Student: The target is the ABM domain-containing protein from the SAR116 cluster: MSSLDNSVIGINAILKPKDAGREWRNFVENLVLINKEKGYAFLYEIYELDGIVHLHQRFKDAVAYKKQFEFFSAEIAEEFYGFFEVQKIAVYGEVSKDIHKALAGINAKFFSTVARF

The starting antibody Fv, numbered sequentially along each chain, is: VH: EVQLQESGPSLVKPSQTLSLTCSVTGDSNTLVNWSWIRKFPGNKLEYMGYISVTGSTDYHPSLKSRISITRDTSKNQYYLQLNSVTTEDTATYYCASESGVVWGAGTTVTVSS VL: DIVLTQSPATLSVTPGDSVSLSCRASQSVSNNLHWYQQKSHESPRLLIKYASTLVSGIPSRFSGSGSGTDFTLSINSVETEDFGMYFCQQRNSFPYTFGGGTKLEIK

Tutor: All structures and binding effects here are computed, and none has been tested by experiment.

Student: What happens with isoleucine in place of heavy Val53, in CDR-H2?

Tutor: Predicted binding is weaker. Both side chains rest on target Phe69, but heavy Asn33 loses a hydrogen bond to target Ser73. The extra bulk may disturb the fit nearby.

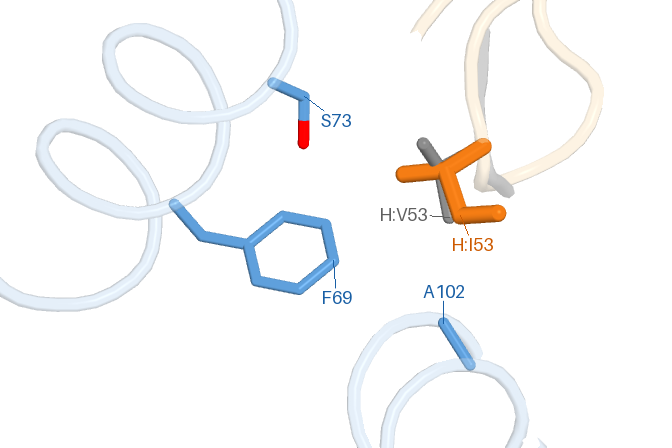
Isoleucine replacing heavy Val53 near target Phe69 and Ser73, with the old side chain gray, the new orange and target residues blue. Dashes in these pictures mark polar contacts in a single prediction; the text follows the consensus of the predictions, so the two can differ.

Student: And methionine in place of heavy Leu31, in CDR-H1?

Tutor: It ranks about level. Leucine touches target Phe69, Phe72 and Ile106, and its backbone hydrogen-bonds to Tyr81. Methionine trades that bond and Phe72 for packing against Tyr81, apparently suiting this hydrophobic patch equally well.

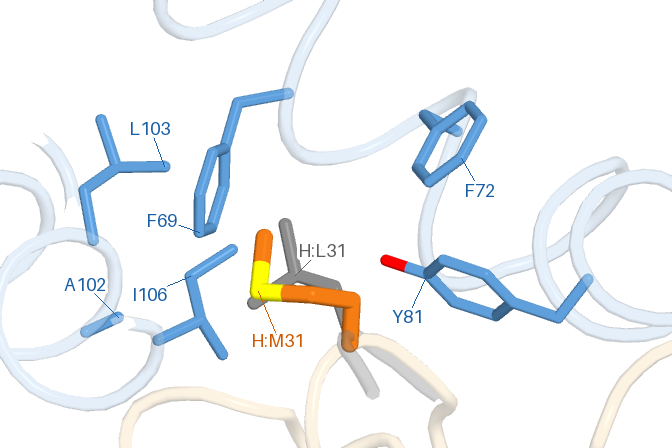
Methionine replacing heavy Leu31 near target Phe69, Tyr81 and Ile106.

Student: How about serine in place of heavy Leu31, with proline in place of heavy Val32?

Tutor: Predicted affinity is far lower. Leucine's hydrophobic contacts and valine's with target Ala77, Glu78 and Tyr81 are at stake, but the variant cannot be placed reliably, so neither swap can be singled out.

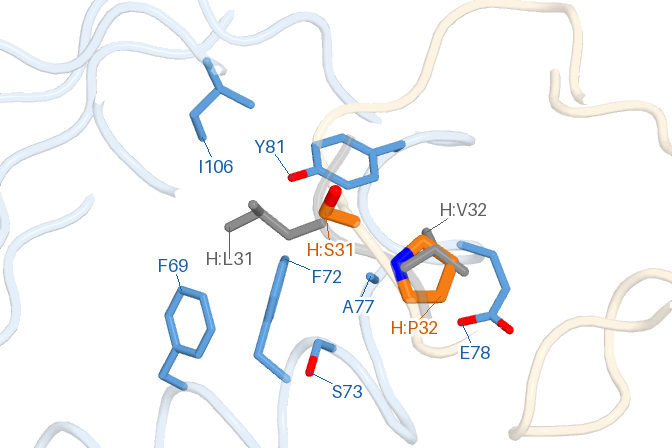
Serine and proline at heavy 31 and 32, overlaid on the parent's pose near target Phe69 and Tyr81.

Student: Glycine in place of heavy Leu31, with isoleucine in place of heavy Val32?

Tutor: That pair is inferior by the score. Glycine only grazes target Ser73 and Ala77, while isoleucine keeps Glu78 but loses Ala77 and Tyr81. Reduced hydrophobic packing is a likely cause.

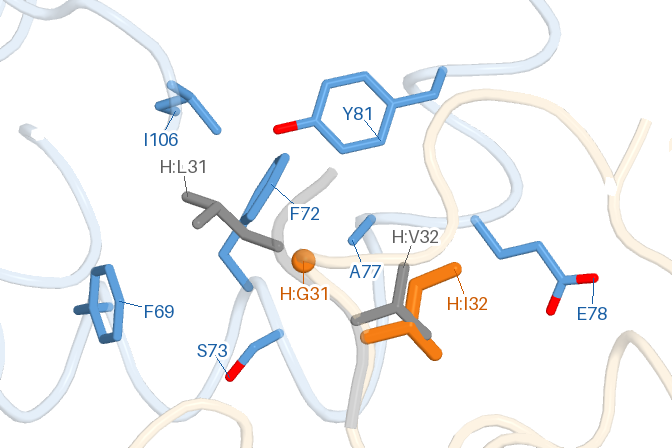
Glycine and isoleucine at heavy 31 and 32 near target Ser73, Ala77 and Glu78.

Student: What about glutamine in place of light Lys49 and threonine in place of light Ser56?

Tutor: This round ranks worse. Neutral glutamine cannot keep the framework lysine's salt bridge to target Glu79, and position 56 stays marginal. Heavy Asn33 also loses a hydrogen bond to target Ser73. Either loss could matter.

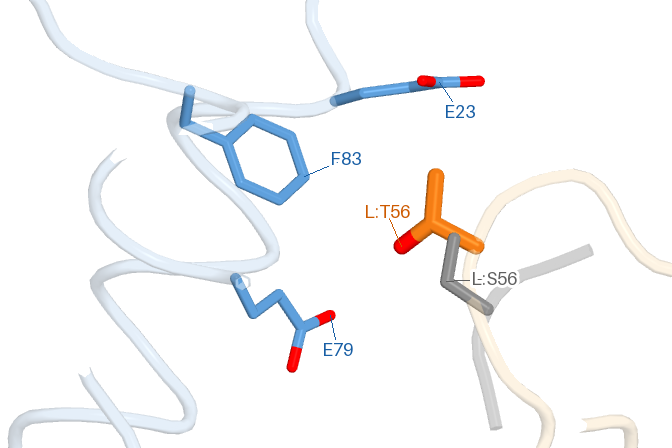
Threonine replacing light Ser56 near target Glu23, Glu79 and Phe83.

Student: Methionine in place of both heavy Thr30 and heavy Leu31?

Tutor: Predicted affinity is essentially unchanged. Heavy Met30 keeps target Tyr81 and adds Glu78, while heavy Met31 exchanges Phe72 for Ala102 and packs against Tyr81. Touching more residues brings no evident benefit.

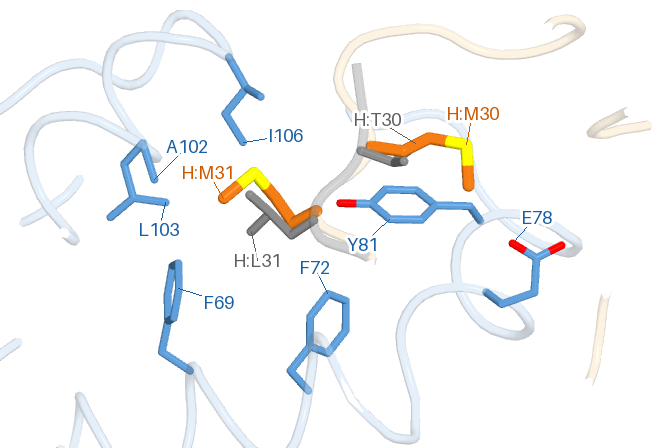
Methionines at heavy 30 and 31 near target Glu78, Tyr81 and Ala102.

Student: And phenylalanine in place of heavy Leu31?

Tutor: It gives weaker predicted binding. The ring keeps target Phe69 and Ile106 and reaches Ala102 and Leu103, but the Phe72 contact and the backbone bond to Tyr81 go. Methionine lost those without penalty, so the rigid ring itself may fit poorly.

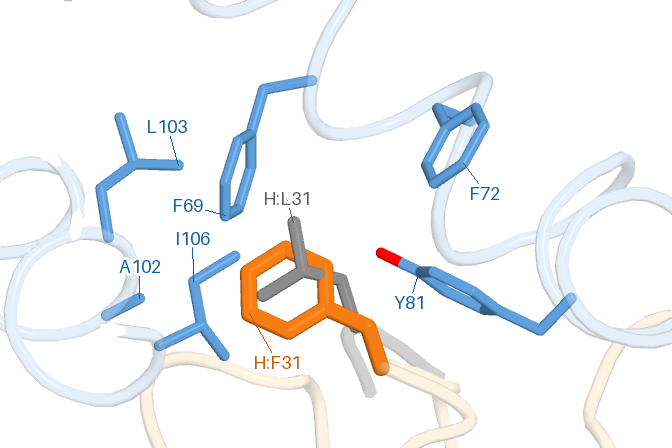
Phenylalanine replacing heavy Leu31 near target Phe69, Leu103 and Ile106.

Student: Aspartate in place of heavy Asn33, plus arginine in place of light Lys49?

Tutor: Together they rank worse. Aspartate preserves the hydrogen bonds to target Ser73, and arginine keeps the Glu79 salt bridge while bonding to Glu75's backbone. These contacts don't explain the drop, though adding negative charge near an acidic surface might.

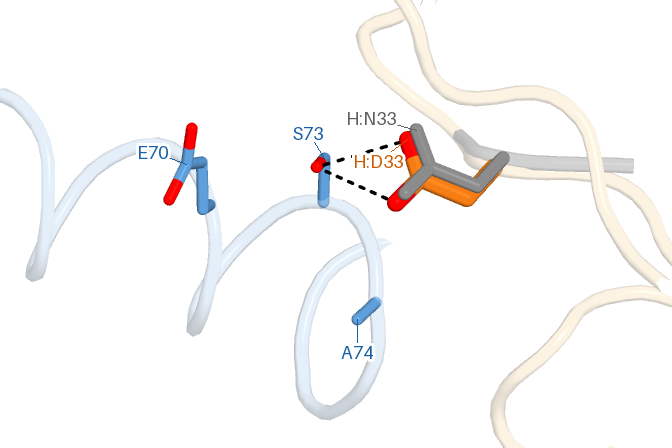
Aspartate replacing heavy Asn33 near target Glu70, Ser73 and Ala74.

Student: What does isoleucine in place of light Tyr50, in CDR-L2, do?

Tutor: Predicted binding holds steady. Tyrosine lies against target Glu75 and hydrogen-bonds to it, whereas isoleucine makes no lasting contact. That interaction seems dispensable.

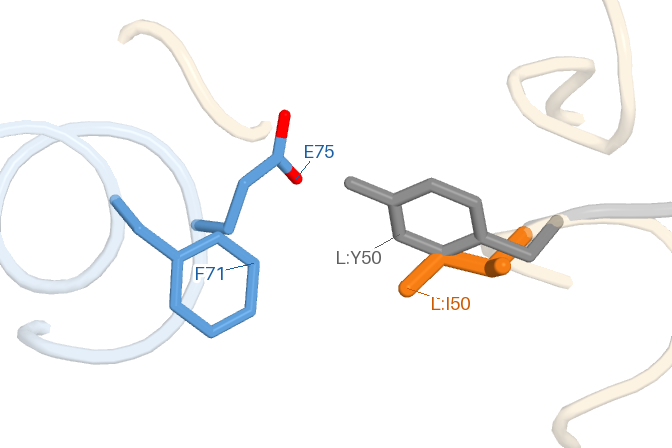
Isoleucine replacing light Tyr50 near target Phe71 and Glu75.

Student: Tyrosine in place of heavy Thr54, with lysine in place of light Tyr50?

Tutor: The combination is far inferior by the score. The parent's threonine touches target Asp98 and its tyrosine Glu75, but the variant has no dependable pose, leaving the cause unresolved.

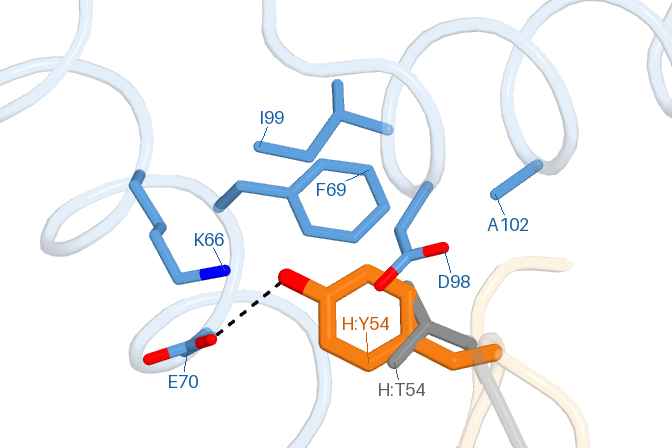
Tyrosine replacing heavy Thr54 near target Phe69, Asp98 and Ile99.

Student: Proline in place of heavy Asp27?

Tutor: The ranking hardly moves. Aspartate only brushes target Lys18 and Tyr81, and proline only Lys18, so this edge of CDR-H1 probably contributes little.

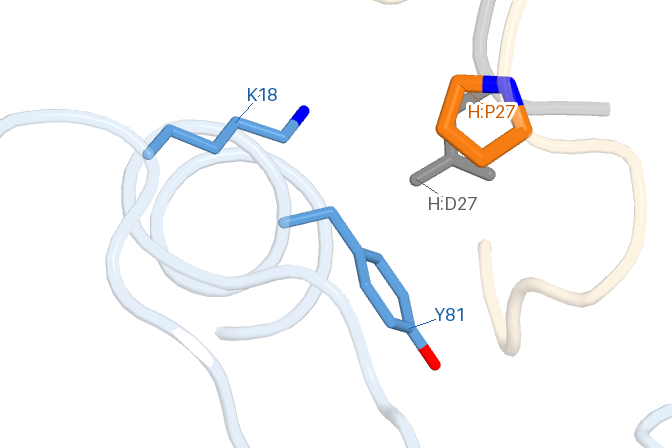
Proline replacing heavy Asp27 near target Lys18 and Tyr81.

Student: And proline in place of heavy Val53, with alanine in place of light Ser56?

Tutor: Predicted binding is stronger, making this the new parent. Proline keeps target Phe69 and adds Ser73, and heavy Thr54 now meets Phe69 too. Alanine drops serine's faint contact with target Glu79, and heavy Ser99 slips off Glu75. The compact ring may seat CDR-H2 more snugly, but the swaps share the credit.

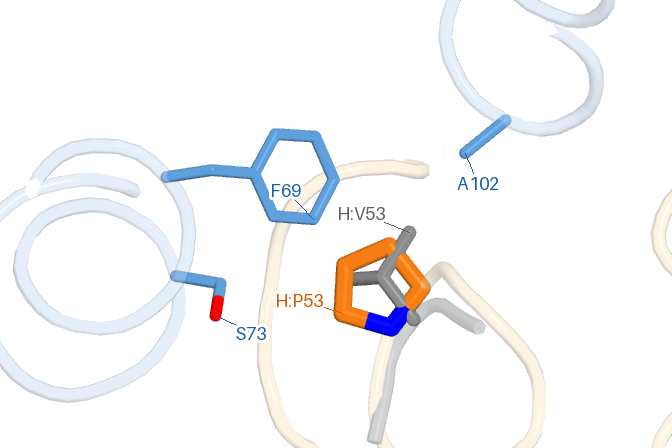
Proline replacing heavy Val53 near target Phe69 and Ser73.

Student: What about phenylalanine in place of that heavy Pro53?

Tutor: It ranks far worse. The ring additionally reaches target Ile99 and Ala102, but heavy Thr54 loses Phe69 and Ile99, and heavy Asn33 loses a hydrogen bond to Ser73. As with isoleucine, bulk seems to unsettle neighboring contacts.

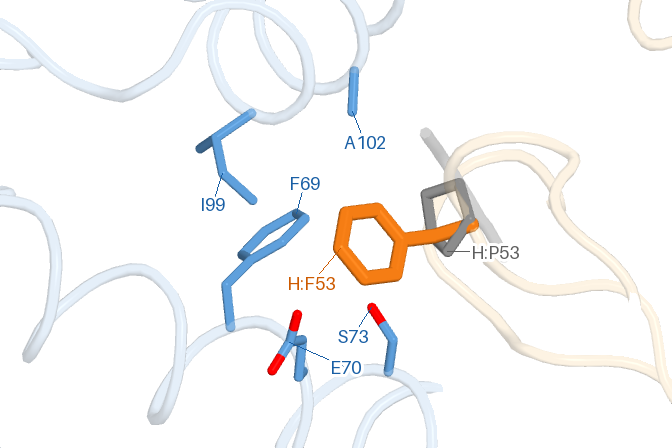
Phenylalanine replacing heavy Pro53 near target Phe69, Ile99 and Ala102.

Student: Glutamine in place of heavy Glu98, in CDR-H3?

Tutor: Predicted affinity is higher, and this becomes the parent. Both residues sit against target Ala74, and heavy Ser99 regains its packing on Glu75. Glutamine has a similar shape without the charge, which probably eases repulsion from the target's glutamates.

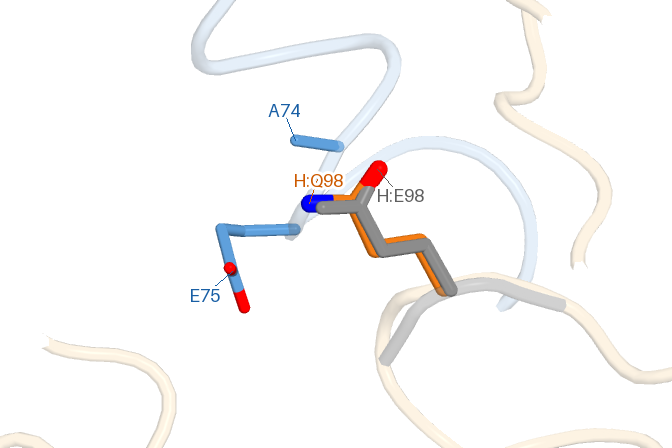
Glutamine replacing heavy Glu98 near target Ala74 and Glu75.

Student: Histidine in place of heavy Val32, with tyrosine in place of heavy Pro53?

Tutor: This variant is inferior by the score. Histidine adds a hydrogen bond to target Glu78, and tyrosine reaches Glu70 and Ala102. However, heavy Leu31 loses target Phe72 and its bond to Tyr81. Crowding at heavy 53 would fit earlier rounds, though histidine may contribute.

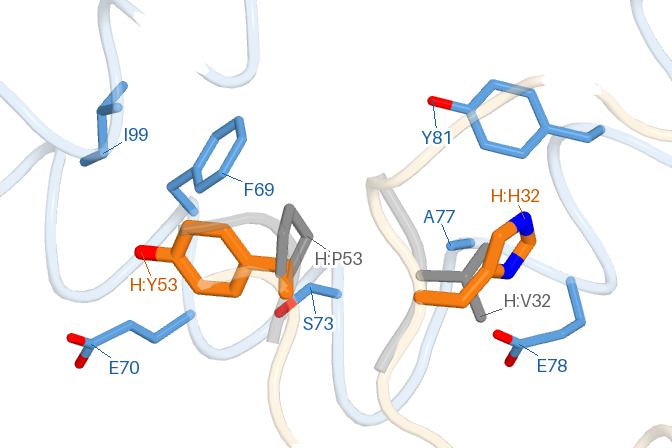
Histidine and tyrosine at heavy 32 and 53 near target Phe69, Glu70 and Glu78.

Student: Aspartate in place of light Asn32, in CDR-L1?

Tutor: Predicted affinity stays about the same. Asparagine has no consistent contact, and aspartate brings a negative charge near target Glu75, apparently too peripheral to matter.

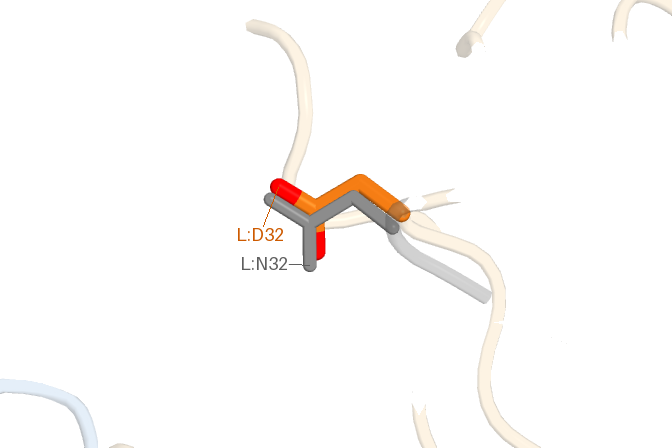
Aspartate replacing light Asn32, with no target residue close enough to draw.

Student: And arginine in place of heavy Trp34, in CDR-H1?

Tutor: It is superior by the score and is carried forward. Tryptophan makes no steady target contact, whereas arginine forms a salt bridge with target Glu78. Heavy Asn29 takes over from heavy Thr30 against target Tyr81, and heavy Leu31 loses Phe72 and its bond to Tyr81. The new charge pair plausibly outweighs those losses.

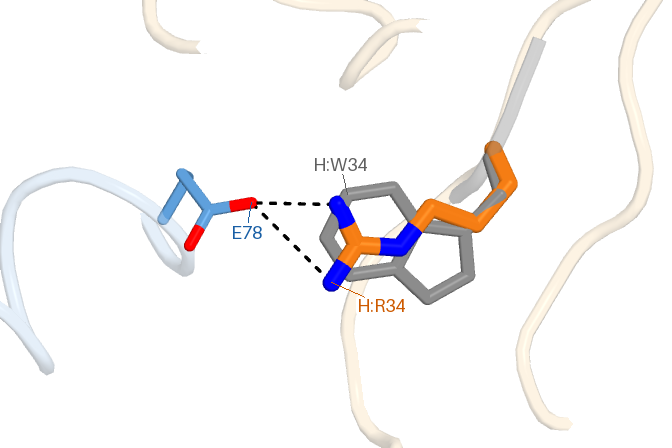
Arginine replacing heavy Trp34 near target Glu78.

Student: Which design comes out best overall?

Tutor: The one carrying heavy Arg34, Pro53 and Gln98 with light Ala56. It ranks far better than the start, and its interface is modeled with confidence: VH: EVQLQESGPSLVKPSQTLSLTCSVTGDSNTLVNRSWIRKFPGNKLEYMGYISPTGSTDYHPSLKSRISITRDTSKNQYYLQLNSVTTEDTATYYCASQSGVVWGAGTTVTVSS VL: DIVLTQSPATLSVTPGDSVSLSCRASQSVSNNLHWYQQKSHESPRLLIKYASTLVAGIPSRFSGSGSGTDFTLSINSVETEDFGMYFCQQRNSFPYTFGGGTKLEIK

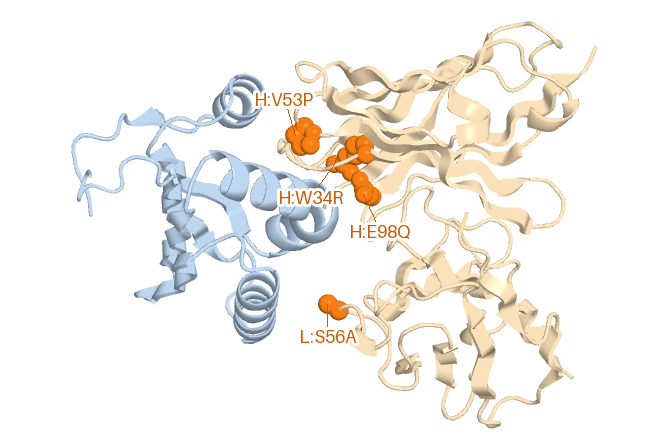
The final complex, with the target pale blue, the binder pale orange and changed side chains as orange spheres.

Student: So what does this target want from a binder?

Tutor: The predictions favor covering a hydrophobic patch and complementing the acidic helical surface beside it. At the patch, heavy 31 does best with leucine or methionine against target Phe69 and Ile106. Heavy 53 favors something compact, proline in the best design, with heavy Thr54 packing alongside.

In the middle, heavy Val32 rests on target Ala77 and Glu78, while heavy Asn33 and Ser99 make backbone hydrogen bonds to target Ser73 and Ala74. Positive side chains meet the target's glutamates: heavy Arg34 at Glu78, light Lys49 at Glu79 and light Arg91 at Glu75. Heavy 98 favors neutral glutamine over glutamate.

The predictions argue against bulk at heavy 53, phenylalanine at heavy 31 and disturbing heavy Asn33's bonds to target Ser73. Very small residues at heavy 31 and removing light Lys49's charge also look risky, though those appear only in paired swaps.